# Side-chain requirements of a minibinder against an actinomycete short-chain dehydrogenase/reductase

The surface covered by the binder comprised a β-strand of the target, the helices flanking it, and neighbouring loops, together presenting both hydrophobic and charged side chains. The target was a short-chain dehydrogenase/reductase from Actinomycetes, and the binder was a 70-residue minibinder that faced it mainly with its own strands.

Target sequence, possibly a single domain: MGVLLAEKMRAQGFGQIIAMSSAAGERVRRANFVYGSTKAGLDGFYLGLSEALREYGVRVLVIRPGQVRTRMSAHLKEAPLTVDKEYVANLAVTASAKGKELVWAPAAFRYVMMVLRHIPRSIFRKLPI

Starting binder sequence: QPHFEFHRFKDGNQILIFDDGTVILNFPKPASEEFKKELEELKEKKRDKFDGVIKEDKNGRLFLFFFPLQ

Modelled complex:
Amino acid sequence: MGVLLAEKMRAQGFGQIIAMSSAAGERVRRANFVYGSTKAGLDGFYLGLSEALREYGVRVLVIRPGQVRTRMSAHLKEAPLTVDKEYVANLAVTASAKGKELVWAPAAFRYVMMVLRHIPRSIFRKLPI
Amino acid sequence: QPHFEFHRFKDGNQILIFDDGTVILNFPKPASEEFKKELEELKEKKRDKFDGVIKEDKNGRLFLFFFPLQ
């Protein structure tokens, strides 16, 4: 389905795709590996699509949020770097206007996941995450 | 397999919505009053599963994002 949408934009020579990914896909963990692997696949697909469409004037923006607070989140302890849905939406609109292709919500998650991606597997499996 | 919904609006704008809240937006046209109404209706239709957020940029384009409640 996303491929068909991209073909229409390529033919018309303009367009903006905004894909909601997740920080969870950058290093898939045992506690959420179905979600994380799905998001890793979608993330990789849209980054590749961004490269394929750039020369046709079509922009693809990938958003990598951490945990997002919703109206059904009550009395829950929040993970570090949890953000509001309004924050993510505002970031997506602003980044789109600036022509960005990849953003993290919040930006600090870029560095958190950079660290997590480089932890040796034998050490990573022992982490309480 | 991930479930998704595809919506085509009257002005040709399109959105893909995945069960996990991932959205792929294709809104190449400036906002119209009809499109604004269609987006509000879609947001309301999905309120049992998602928090929806509608934003308008400085160029008059509308955006709709979905965040799963669970």

All structures and outcomes described here were computed rather than measured, and real binding may differ. Each design introduced several swaps into the baseline, meaning the best binder obtained up to that point. Target residues are identified as such, and all others belong to the binder.

## 1. G21V + F50D

Binding was examined for G21V + F50D, and the prediction was a loss relative to the starting baseline. Val21 only grazed target Ile18, Ala19 and Met20, while Asp50 kept the backbone hydrogen bond to target Arg71. Nearby, Thr22 lost its hydrogen bond to the backbone of target Met20, and Leu16 and Leu25 left target Met1 and Ile18, respectively. A branched residue in place of glycine may have disturbed the strand, although neither swap was tested alone.

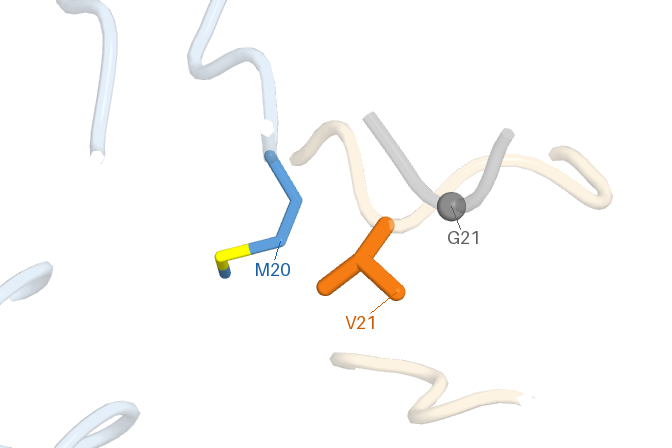
G21V near target Met20, with the old binder laid onto the new pose, the old side chain in gray, the new in orange and the target residue in blue. These views use one predicted model apiece and draw its polar contacts as dashes; the text counts only contacts that most of the models share.

## 2. L16F + L69G

The predicted consequence of L16F + L69G was a loss in complex formation. Position 16 exchanged target Met1 for target Leu5, and Leu25 lost its contact with target Ile18. Leu69 had rested against target Arg71 and Met72, whereas glycine, lacking a side chain, only brushed that region. This lost packing plausibly contributed.

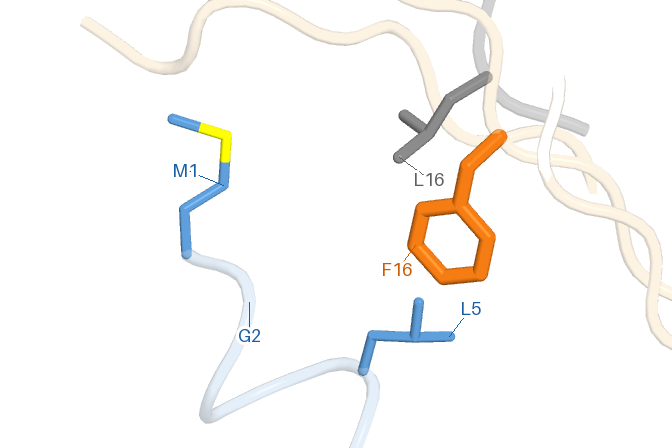
L16F with target Met1, Gly2 and Leu5.

## 3. T22F + V23F + N26I

The binder with T22F + V23F + N26I was a weaker predicted hit than the baseline. Thr22 had hydrogen-bonded to target Lys39 and the backbone of target Met20, interactions that a phenyl ring could not supply. Ile26 retained target Leu5 but lost target Met9. Phe23 gained packing on target Ile18 as Leu25 lost it, and the added hydrophobic bulk apparently did not compensate for the missing polar contacts.

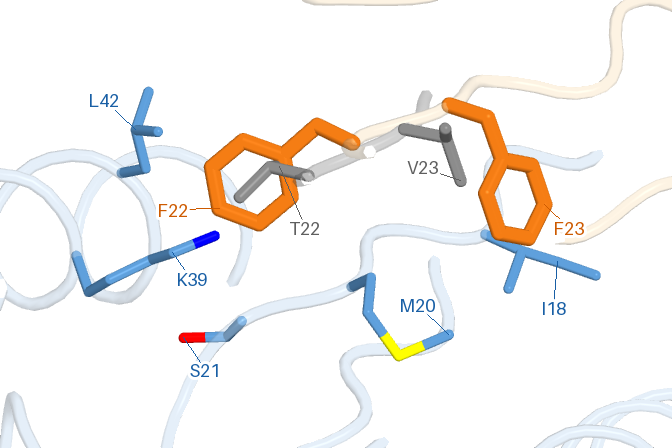
T22F and V23F with target Ile18, Met20, Ser21, Lys39 and Leu42.

## 4. Q14I + V23W

After Q14I + V23W, the binder was predicted to hold the target more loosely than the baseline did. Trp23 lay against target Ile18 and Met20, which valine had scarcely reached, but Ile14 gave up the contact with target Leu5. Arg47 also approached the similarly charged target Arg71. Either change may have offset the new aromatic packing.

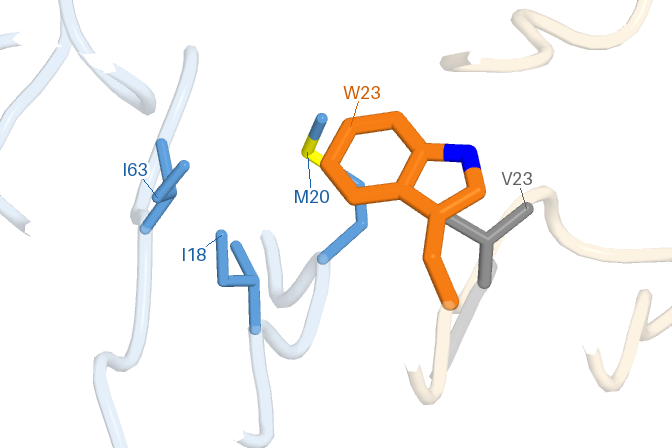
V23W with target Ile18, Met20 and Ile63.

## 5. H7Y + V23K + L25F

When H7Y + V23K + L25F was introduced, modelled binding weakened. Position 7 made no stable target contact with either side chain. Lys23 placed a charge near the nonpolar target Ile18 and Ala19, and Phe25 replaced leucine's packing on target Ile18 with glancing contacts. Both strand swaps may have fitted this surface poorly.

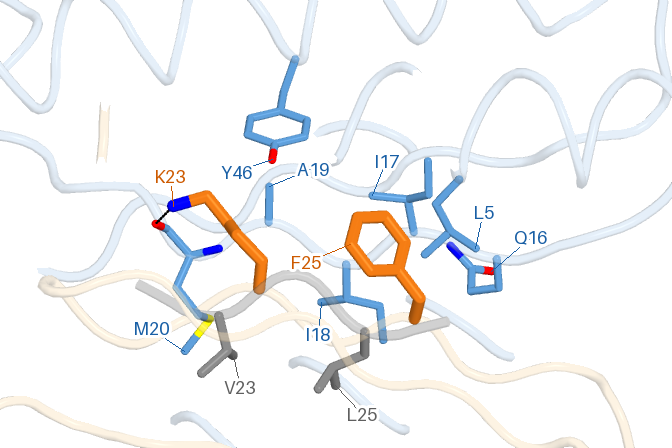
L25F and V23K beside the target strand from Gln16 to Met20.

## 6. V23I + F27I + F67W

The V23I + F27I + F67W swaps were expected to leave the binder less able to bind. Trp67 kept phenylalanine's contacts with target Val68, Lys85 and Val88 and added target Met20. Ile23 remained marginal, and position 27 stayed off the interface. Lys55 gained packing on target Asn90 but lost its salt bridge to target Glu86, a possible cost in a result that the contacts otherwise explained poorly.

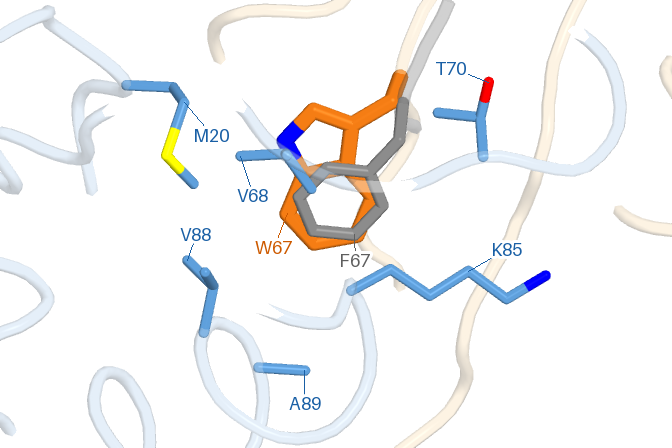
F67W among target Met20, Val68, Lys85 and Val88.

## 7. R8Q + D51Y

For R8Q + D51Y, the computed result was a loss of binding relative to the baseline. Position 8 lay outside the interface. Asp51 had formed salt bridges with target Arg71 and Lys85 and a hydrogen bond to that arginine's backbone, whereas Tyr51 merely leaned on the lysine. The backbone hydrogen bond from Arg47 to target Arg71 also disappeared. Removing a carboxylate from between two positive charges was the likely cause.

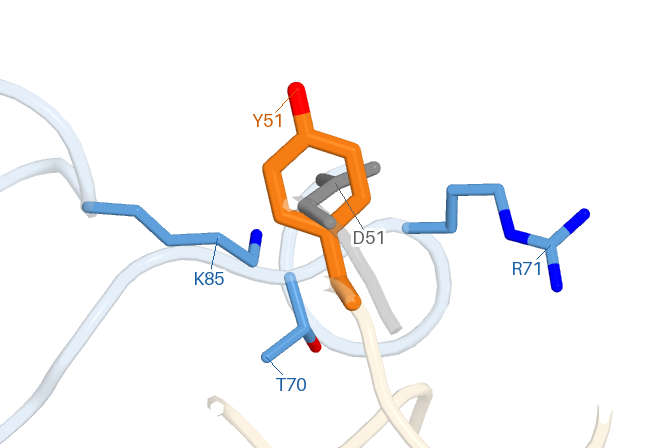
D51Y with target Thr70, Arg71 and Lys85.

## 8. F27L + P28R

F27L + P28R made essentially no difference to predicted complex formation, and the baseline was retained. Neither new side chain engaged the target steadily. The contact of Pro28 with target Phe14 was lost, as was that of Asn26 with target Met9, while Lys55 gained packing on target Asn90. The lost contacts were perhaps minor or readily compensated.

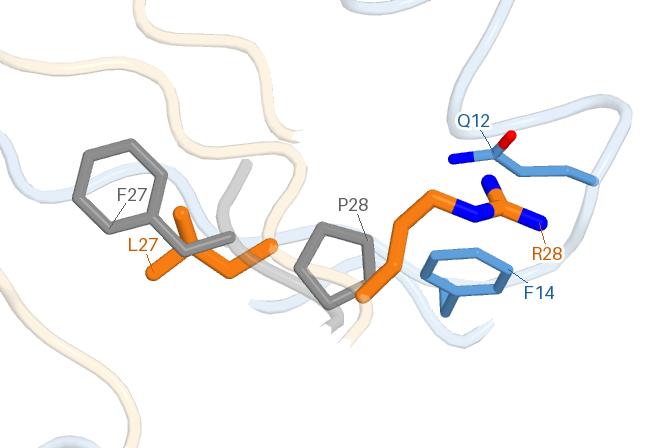
P28R and F27L near target Gln12 and Phe14, with the old binder superposed on the new pose.

## 9. Q14R + L25W + R61N

With Q14R + L25W + R61N, the binder was modelled as a weaker hit, and its pose shifted. Position 14 moved from target Leu5 to target Gln12 and Phe14. Trp25 made backbone hydrogen bonds with target Gly15 and Gln16 instead of packing on target Ile18, and position 61 lost its faint contacts. The rearrangement also broke the salt bridge between Asp20 and target Lys39, and seemingly cost more than it returned.

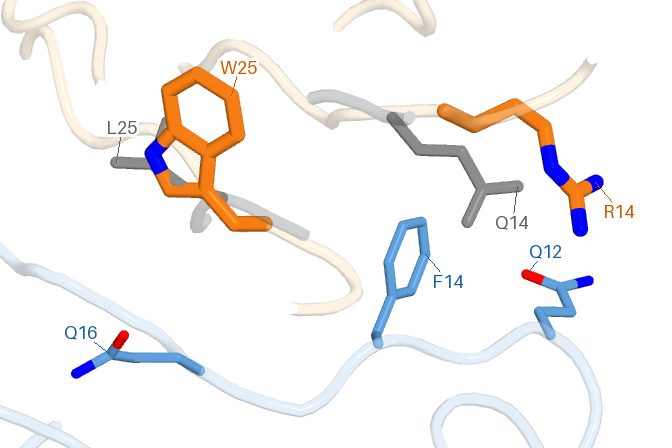
L25W and Q14R with target Gln12, Phe14 and Gln16, the old binder overlaid on the new pose.

## 10. L16E + I17V + G60K

After L16E + I17V + G60K, the binder was predicted to hold the target more tightly, and all three swaps entered the baseline. Glu16 lay against target Leu5, whereas leucine had contacted target Met1. Positions 17 and 60 had no steady partner before or after, and Leu25 lost its packing on target Ile18. Glutamate can pack through its methylene groups while leaving its charge solvated, which may have suited this site. However, Phe16 had also reached target Leu5 in design 2, so that contact alone did not explain the gain.

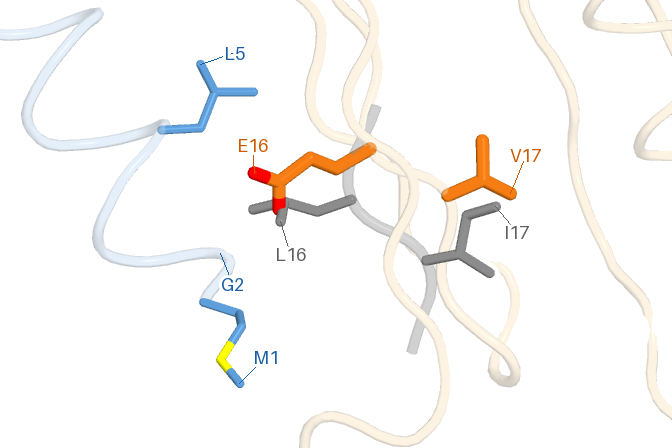
L16E and I17V with target Met1, Gly2 and Leu5, the old binder overlaid on the new pose.

## 11. D51S + F67H + L69H

Introducing D51S + F67H + L69H into the new baseline greatly weakened predicted binding. Ser51 retained none of aspartate's interactions. His67 gave up the packing on target Val68, Lys85 and Val88, and His69 that on target Arg71 and Met72. Arg47 and Phe50 also lost their backbone hydrogen bonds to target Arg71. Removing charge pairing and hydrophobic packing together appeared to release this whole side of the interface.

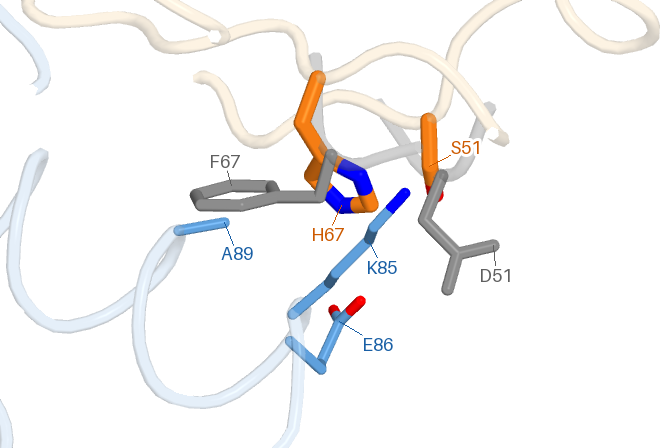
F67H and D51S with target Lys85, Glu86 and Ala89, the old binder overlaid on the new pose.

## 12. P28E + K55I + F65I

The P28E + K55I + F65I design was expected to be less able to bind than the baseline. Ile55 still touched target Asn90 and Val93, but could not reproduce lysine's salt bridge to target Glu86 or hydrogen bond to target Asn90. Phe65 had spanned target Ile18, Ala89, Ala92 and Val93, of which Ile65 reached only Ala89. Glu28 left target Phe14, but that loss had been tolerated in design 8, making the other swaps the likelier causes.

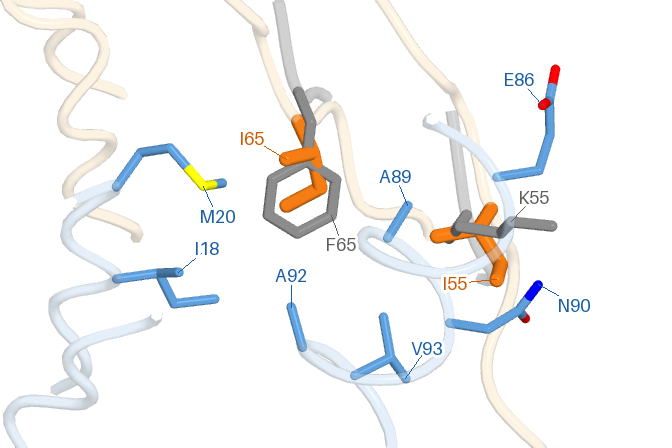
K55I and F65I with target Ile18, Glu86, Ala89, Asn90, Ala92 and Val93.

## 13. I24L + D51N + F67H

Evaluation of I24L + D51N + F67H gave a large predicted loss of binding. Leu24 kept most of isoleucine's contacts, losing target Met9. Asn51, similar to aspartate in size but neutral, formed no salt bridges, and His67 left target Val68 and Val88. The pose shifted, and Arg47 and Phe50 again released target Arg71. The resemblance to design 11 implicated positions 51 and 67 jointly.

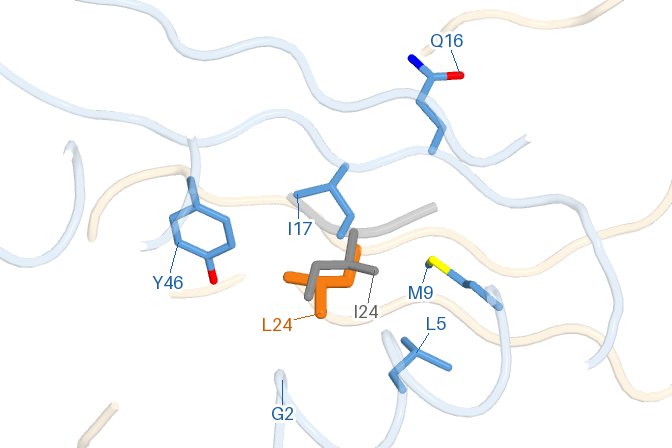
I24L with target Gly2, Leu5, Met9 and Ile17.

## 14. E16I + D20P + L25F

The modelled consequence of E16I + D20P + L25F was a large loss in complex formation. Ile16 preserved the contact with target Leu5, but Pro20 removed the salt bridge to target Lys39. In this baseline, Leu25 had paired its backbone with that of target Gln16, whereas Phe25 instead rested on target Met9 and Ile17. Lost strand pairing, lost charge and the backbone constraint of proline could each have contributed.

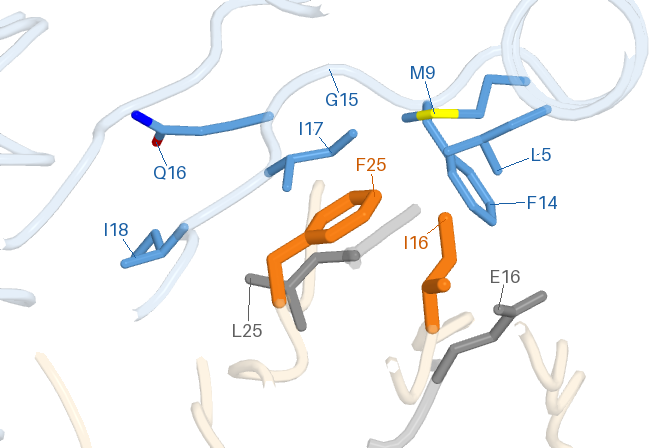
L25F and E16I with target Leu5, Met9, Gln16 and Ile17.

## 15. Q14K + D20K + L69E

The binder carrying Q14K + D20K + L69E was a weaker predicted hit than the baseline. Lys14 replaced a hydrogen bond to target Lys8 with a like-charge approach, and Lys20 abolished the salt bridge to target Lys39. Glu69 gained a salt bridge to target Arg71 and hydrogen bonds to target Thr70 and Met72, although Phe50 lost its bond to that arginine. Placing lysines near target lysines probably outweighed any benefit from the glutamate.

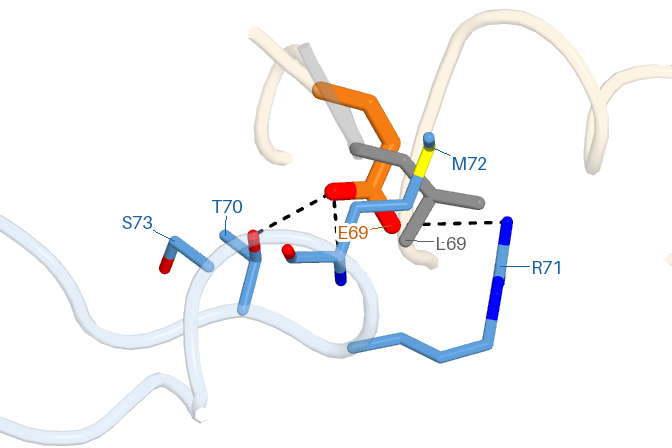
L69E with target Thr70, Arg71, Met72 and Ser73.

## 16. F27Q + K43A

After F27Q + K43A, the binder was predicted to grip the target more tightly than the baseline did, and both swaps were kept. Neither loop position 27 nor helix position 43 made steady target contact before or after, so the contacts did not explain the gain. An indirect effect on the binder's own conformation was possible.

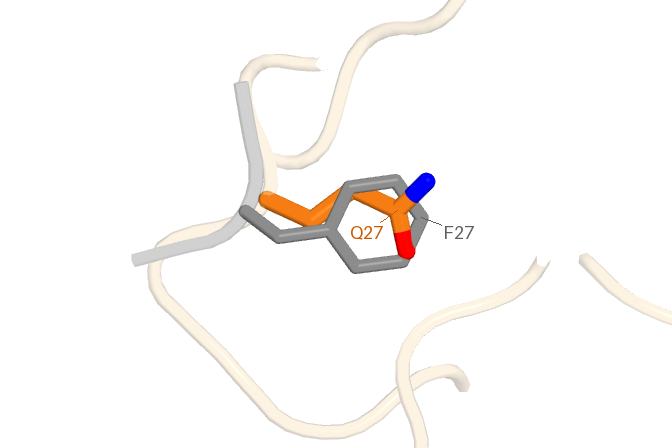
F27Q, with no target residue close enough to be drawn.

## The resulting binder and the preferences of the target

Design 16 was the best overall, carrying L16E + I17V + F27Q + K43A + G60K. Its predicted binding was far better than that of the starting binder, and its interface was modelled with confidence.

Final binder sequence: QPHFEFHRFKDGNQIEVFDDGTVILNQPKPASEEFKKELEELAEKKRDKFDGVIKEDKNKRLFLFFFPLQ

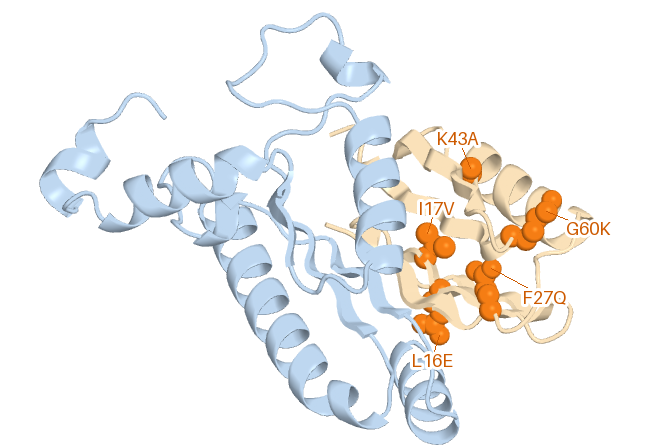
The whole final complex, with the target in pale blue, the binder in pale orange and side chains that differ from the start as orange spheres.

The predictions favored keeping the central contacts while varying the periphery, since only Glu16 among the retained swaps touched the target. The clearest preference was for a carboxylate at position 51, between target Arg71 and Lys85, accompanied by phenylalanine at 67 and leucine at 69. Along the adjacent target helix, the favored arrangement used the rings of Phe63 and Phe65 for packing and Lys55 to reach target Glu86 and Asn90.

At the target strand, the predictions favored a small hydrogen-bonding residue at 22 and aliphatic residues at 23 to 25, with the backbones of Val23 and Leu25 paired to target Ile18 and Gln16. Nearby, neutral Gln14 suited target Lys8. Because swaps always came in groups, these assignments remained inferences. On that evidence, the changes to avoid were aromatic bulk at 22, 23 or 25, loss of the charge at 51, histidine at 67, and lysines facing the target's own lysines.